Mutating a minibinder against an Anaerolineae nucleotidyl transferase domain

The target was a polymerase nucleotidyl transferase domain-containing protein from an unclassified member of the Anaerolineae, and the sequence used may represent a single domain of it. The site spanned a stretch of beta strand and the surrounding helices and loops, with both exposed nonpolar side chains and charged ones.

Target sequence: MAQSVAQISRLHGLDKKARLSRAVRASLSNFQNRALAMYPDAISRIILYGSYARGDATPESDLDVMVVIRREKQPTKTYIGGPGDIRWKKLVNAAVDSMVDDGPFVSVMVVGEEMYQSELPVTEAARDEGMVLWTAQPT

Starting minibinder, 69 residues: MEELKKLFEKAKKEYGIDLEAIIESDKNYDIKIGKNIKEKNGKKIVTLSLKIIKGKKPKVFLTATIPLK

All structures and binding outcomes here were predicted by computation, and none was measured in an experiment.

In the starting model, the binder's third strand ran beside target residues F105 to V111. Its first and second strands lay over the target helix bearing W88, V92 and V96, and its first helix reached the target's R54, D62, D64, P121 and V122. Each mutant was made from the best design so far, the parent, and compared with it. Mutations always refer to the binder.

The F61Y change in the third strand increased the binder's predicted affinity for the target. The phenylalanine had rested against target M109, V111 and M115. Tyrosine kept those contacts and added hydrogen bonds to the target backbone at G81 and V110, while binder K6 gained a salt bridge to target D62. The hydroxyl probably helped by satisfying backbone polar groups beside a nonpolar patch that the ring already covered. Y61 was carried forward.

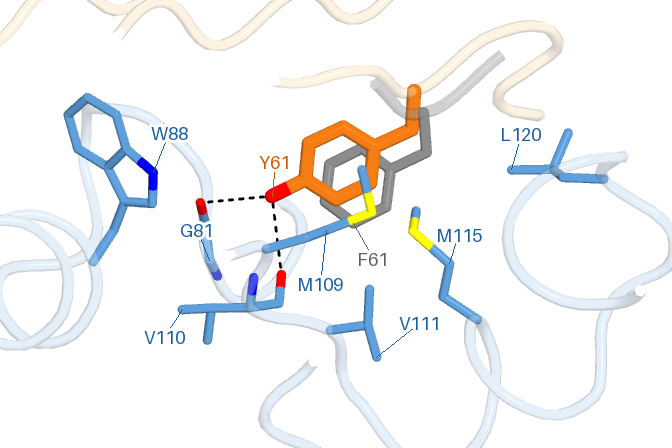
F61Y, with the old side chain in gray, the new one in orange, and target residues including G81, M109, V110, V111 and M115 in blue. Here and below, any dashes link polar atoms that lie close in one sampled model; the description keeps to bonds found in a majority of the models.

Modelled engagement of the target intensified with K51L, in the second strand. The lysine had only grazed the target loop from Y79 to G82, whereas leucine settled against target Y79 and P83. Binder K32 also came to rest on that proline. A compact nonpolar side chain plausibly suited these two rings better than a flexible, charged one. L51 joined Y61 in the parent.

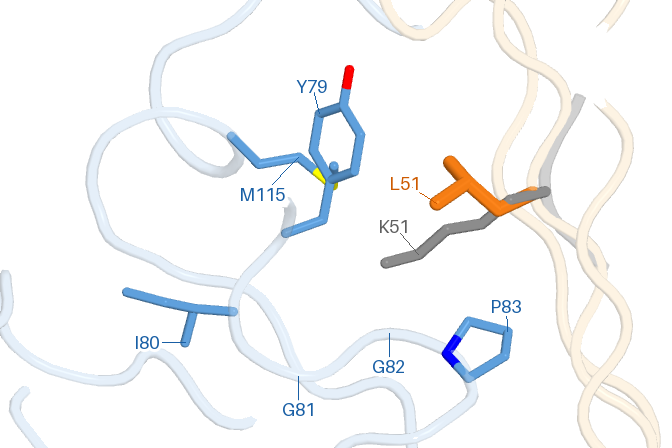
K51L beside the target loop from Y79 to P83 and target M115.

The predicted effect of I45E on binding, judged against the parent, was a reduction. This second-strand isoleucine had touched target V96, M99 and F105. Glutamate still reached V96 and F105 but lost M99, and it probably paid a price for shedding water from its carboxylate among nonpolar neighbours. I45 stayed.

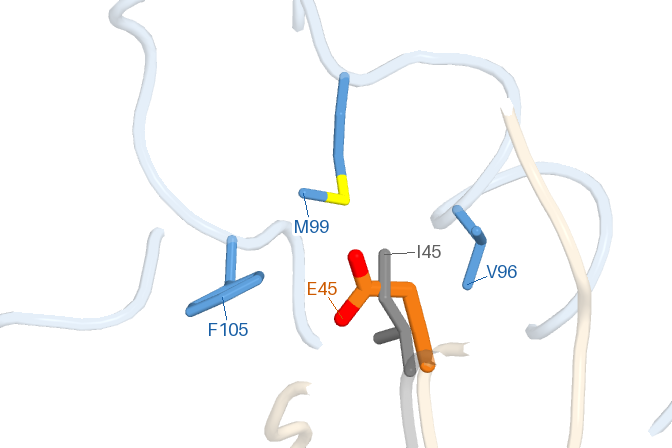
I45E with target V96, M99 and F105.

The K32E mutant was expected to bind the target about as well as the parent. The first-strand lysine had leaned on target P83, and glutamate only brushed that residue and target Y79. Neither side chain formed a salt bridge with the target, which may be why reversing the charge mattered so little. The mutation was not kept.

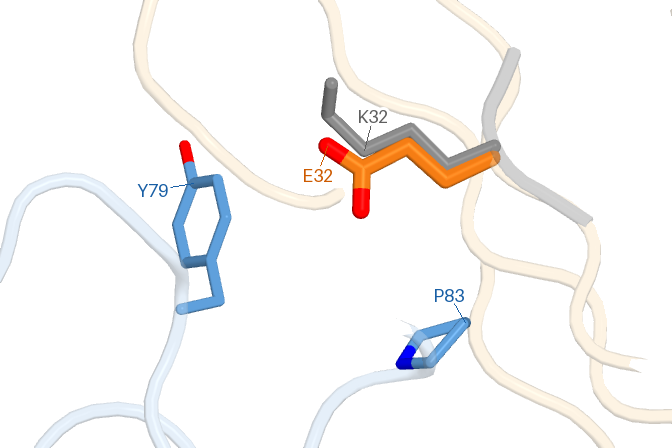
K32E near target Y79 and P83.

In the binder's first helix, K10I left predicted affinity essentially unaltered. The lysine had formed salt bridges with target D62 and D64, and isoleucine found no lasting partner. Binder E14 also lost its salt bridge to target R54, and binder Y15 and K32 lost contact with target V122 and P83, respectively. Meanwhile, binder N41 gained a hydrogen bond to target D101, and binder S49 and L51 met target P83 and M115. Either the salt bridges were worth little, as is common near solvent, or the new contacts made up for them. The parent retained K10.

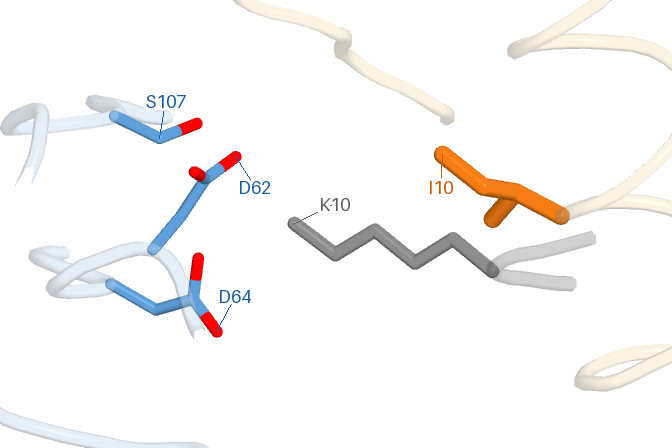
K10I with target D62, D64 and S107.

Computed engagement of the target waned with P58S. The third-strand proline had nestled against target Y79 and M115, while serine made no stable contact. Backbone hydrogen bonds from binder K56 to target Y79 and from binder T65 to target D62 disappeared, as did the contact of binder Y61 with target M109. New contacts from binder K35 and T47 to target K89 and W88 evidently did not compensate. Serine was probably too small and polar for this patch, and P58 stayed.

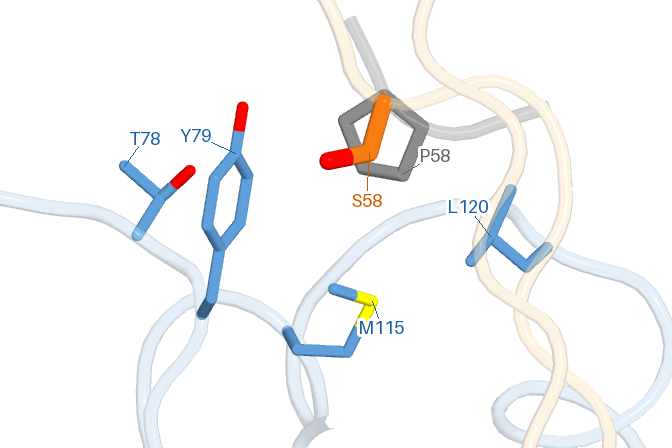
P58S among target T78, Y79, M115 and L120.

Judged against the parent, K38I brought a reduction in predicted binding. The first-strand lysine had lain along target N93 and V96 and formed a salt bridge with target D97. Isoleucine preserved the packing but could not pair with the aspartate. Nearby, binder K40 lost its packing against target D97 and M99, and exchanged a hydrogen bond to the backbone of M99 for one to that of V96. The positive charge therefore seemed useful here, although the disturbance of K40 may have contributed. The mutant was set aside.

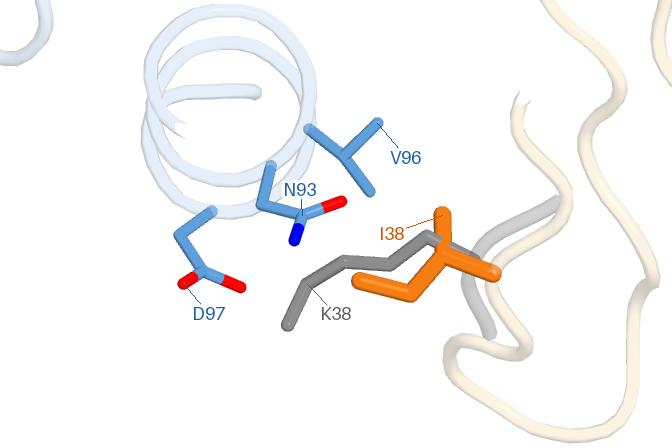
K38I with target N93, V96 and D97.

The T47I mutant was predicted to bind less avidly than the parent. Threonine in the second strand had touched target V92, and isoleucine reached target F105 as well. Binder N36 and S49 gained contacts with target K89 and P83, but binder K10 and E14 lost their salt bridges. The larger side chain may have shifted how the binder sat. However, the same bridges had vanished without penalty in K10I, so the contacts did not fully explain the result. T47 was retained.

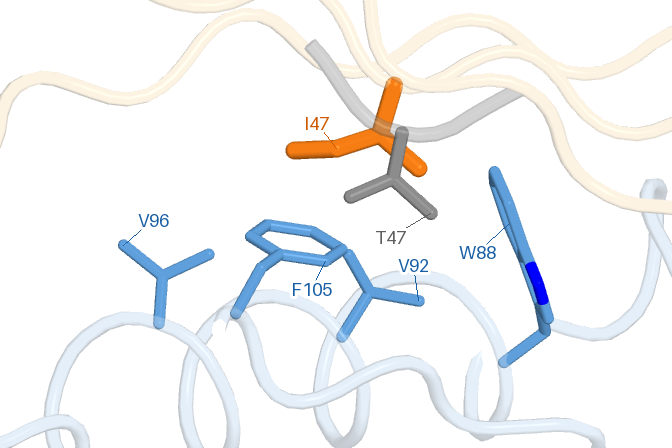
T47I with target W88, V92, V96 and F105.

The K59I change made no appreciable difference to computed affinity. The third-strand lysine had only skimmed target L120, and isoleucine did little more, brushing target L120 and P121. The position was apparently too peripheral for a nonpolar side chain to bury much surface. The parent was unchanged.

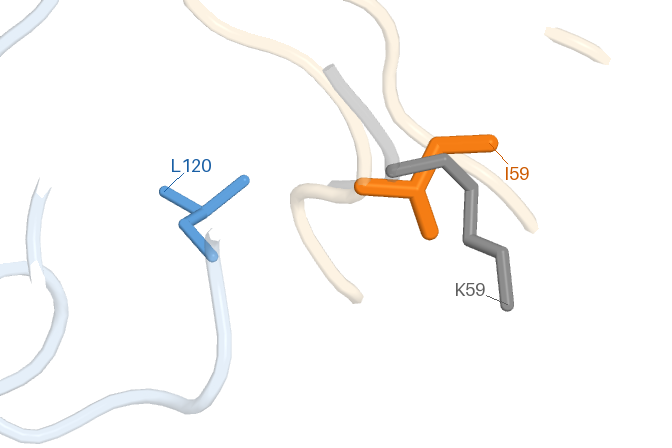
K59I near target L120.

Predicted engagement by the P58L variant persisted at about the parent's level. Leucine kept the proline's contact with target M115 and traded target Y79 for L120. Binder L51 left target P83, and binder K56 again lost its backbone hydrogen bond to target Y79. Taken with the serine result, this suggested that nonpolar contact at position 58 mattered more than that hydrogen bond or the proline ring itself. Proline remained in the parent.

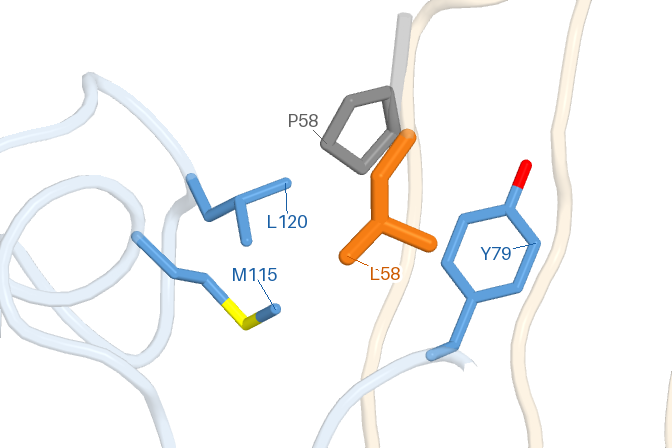
P58L with target Y79, M115 and L120.

The modelled effect of V60L on binding was neutral. Valine and leucine alike made only glancing contact with target L120, so the extra carbon seemed to find nothing useful to cover. Binder L51 lost its contact with target P83 at no evident cost. The mutation was not carried forward.

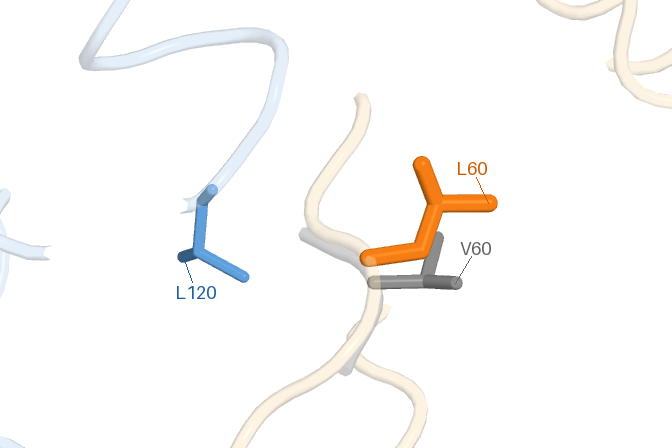
V60L near target L120.

The L51M mutant was expected to bind much as the parent did. Methionine kept the leucine's contact with target Y79 and reached target M115 in place of P83. This part of the site appeared to accept either nonpolar shape, and the parent kept L51.

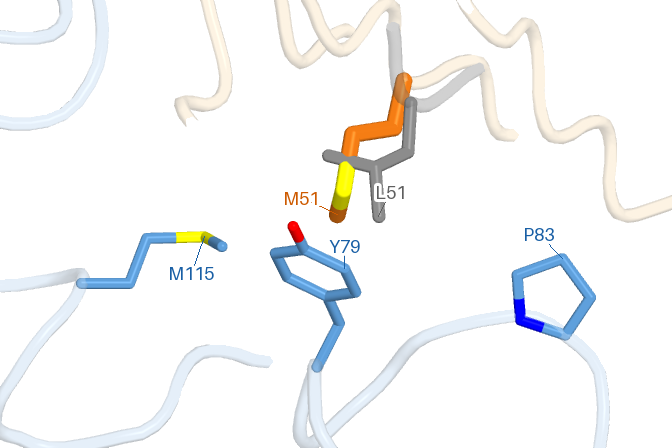
L51M with target Y79, P83 and M115.

Within the binder's second strand, L50I increased predicted affinity. Neither leucine nor isoleucine made sustained contact with the target. Elsewhere, binder N36, S49 and Y61 gained contacts with target K89, P83 and G82, respectively, while binder K32, L51 and P58 lost theirs with target P83, Y79 and M115. Beta-branched residues favor strand conformations, so isoleucine may have steadied or subtly reshaped the sheet, but no direct contact explained the gain. I50 was carried forward with L51 and Y61.

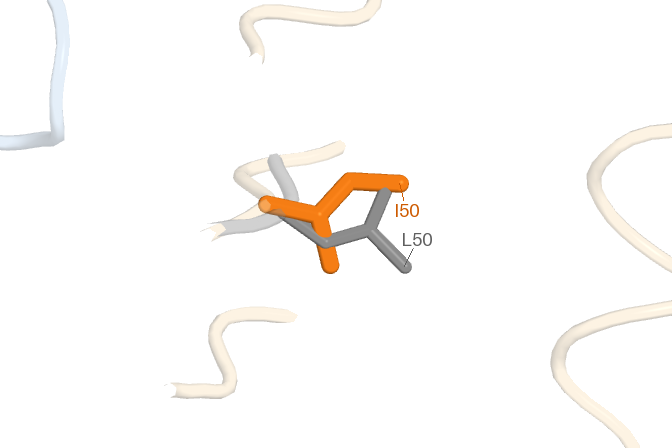
L50I, with no target residue close enough to be drawn.

Engagement of the target by the L51R variant was predicted to wane. In the new parent, leucine sat against target P83 and M115. Arginine gave up both, lying against target Y79 and hydrogen bonding to the backbone of target I80. The contacts that binder N36, S49 and Y61 had just gained were lost, although binder P58 and T63 picked up target M115 and M109. With leucine ahead of both lysine and arginine, and level with methionine, the position seemed to prefer an uncharged, nonpolar side chain. L51 stayed.

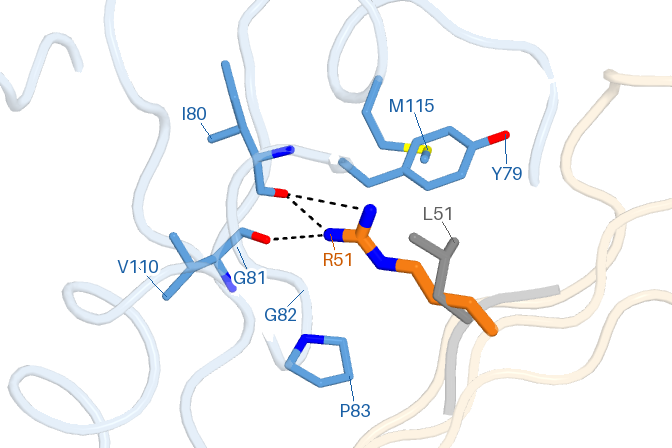
L51R with the target loop from Y79 to P83, and target V110 and M115.

Against the parent, the effect of K35Y on computed binding was neutral. The first-strand lysine had scarcely reached target W88. Tyrosine made a hydrogen bond to target K89 through its backbone, which requires no aromatic ring. Binder P58 and T63 gained contacts with target M115 and M109, while binder K10 and E14 lost their salt bridges, again suggesting that those bridges could be traded away. The mutation was not kept.

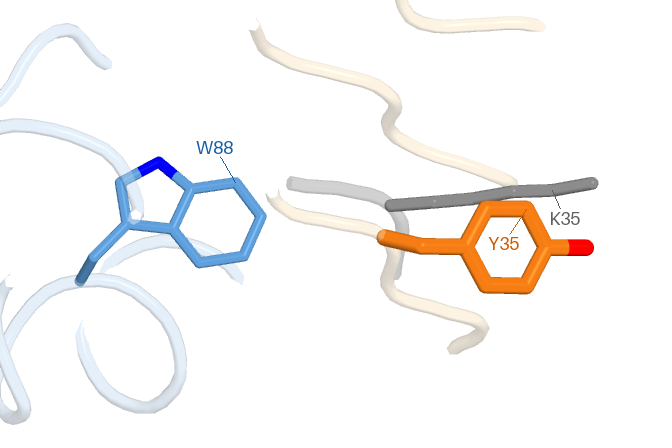
K35Y near target W88.

The P67E mutant was predicted to bind the target more avidly than the parent. Proline and glutamate, near the end of the binder, both lay against target F105. The only other change was that binder N36 now hydrogen bonded to target K89 instead of simply resting against it. The glutamate formed no salt bridge, and the contacts offered little explanation. Replacing proline restores a backbone NH and relaxes the local geometry, which may have suited the third strand. E67 was kept.

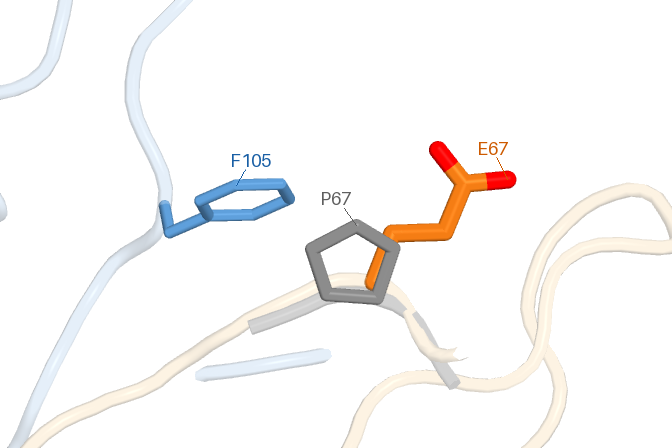
P67E with target F105.

The best design overall combined L50I, K51L, F61Y and P67E, and its predicted binding was far better than that of the starting design, with a confidently modelled interface.

Final sequence: MEELKKLFEKAKKEYGIDLEAIIESDKNYDIKIGKNIKEKNGKKIVTLSILIIKGKKPKVYLTATIELK

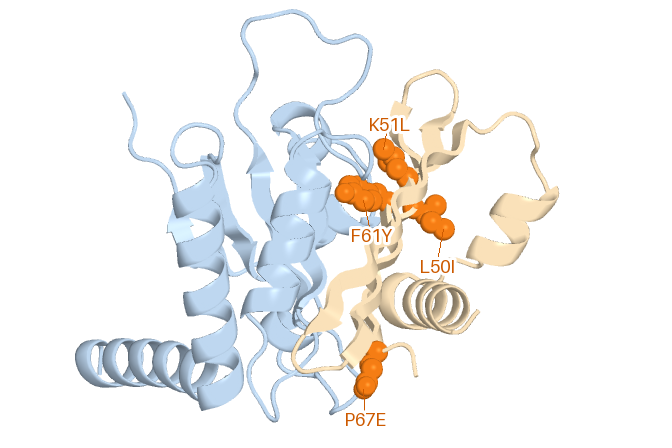
The whole final complex, with the target in pale blue, the binder in pale orange, and side chains that differ from the start as orange spheres.

The predictions favored a binder whose sheet covered the target's nonpolar surface and met the polar groups along its edges. At binder position 61 they favored tyrosine, which covered target M109, V111 and M115 while hydrogen bonding to the backbone of target V110. Beside it, they favored leucine or methionine at binder position 51, facing the target's Y79 to P83 loop and M115, and proline or leucine at 58. Over the target helix, the preferred binder residues were isoleucine at 45, the smaller threonine at 47, and lysine at 38 to pair with target D97. Isoleucine at binder position 50 and glutamate at 67 were also favored, for less certain reasons. Binder N36, K40 and T65 supplied hydrogen bonds in the final model, though no mutant tested them directly.

The substitutions to avoid, according to the predictions, were glutamate at binder position 45, lysine or arginine at 51, serine at 58, and isoleucine at 38 or 47. Those tried at 10, 32, 35, 59 and 60 made little difference. Added hydrophobicity was thus no general route to tighter predicted binding, and it was most clearly favored where it replaced a loosely placed charge beside a nonpolar patch of the target.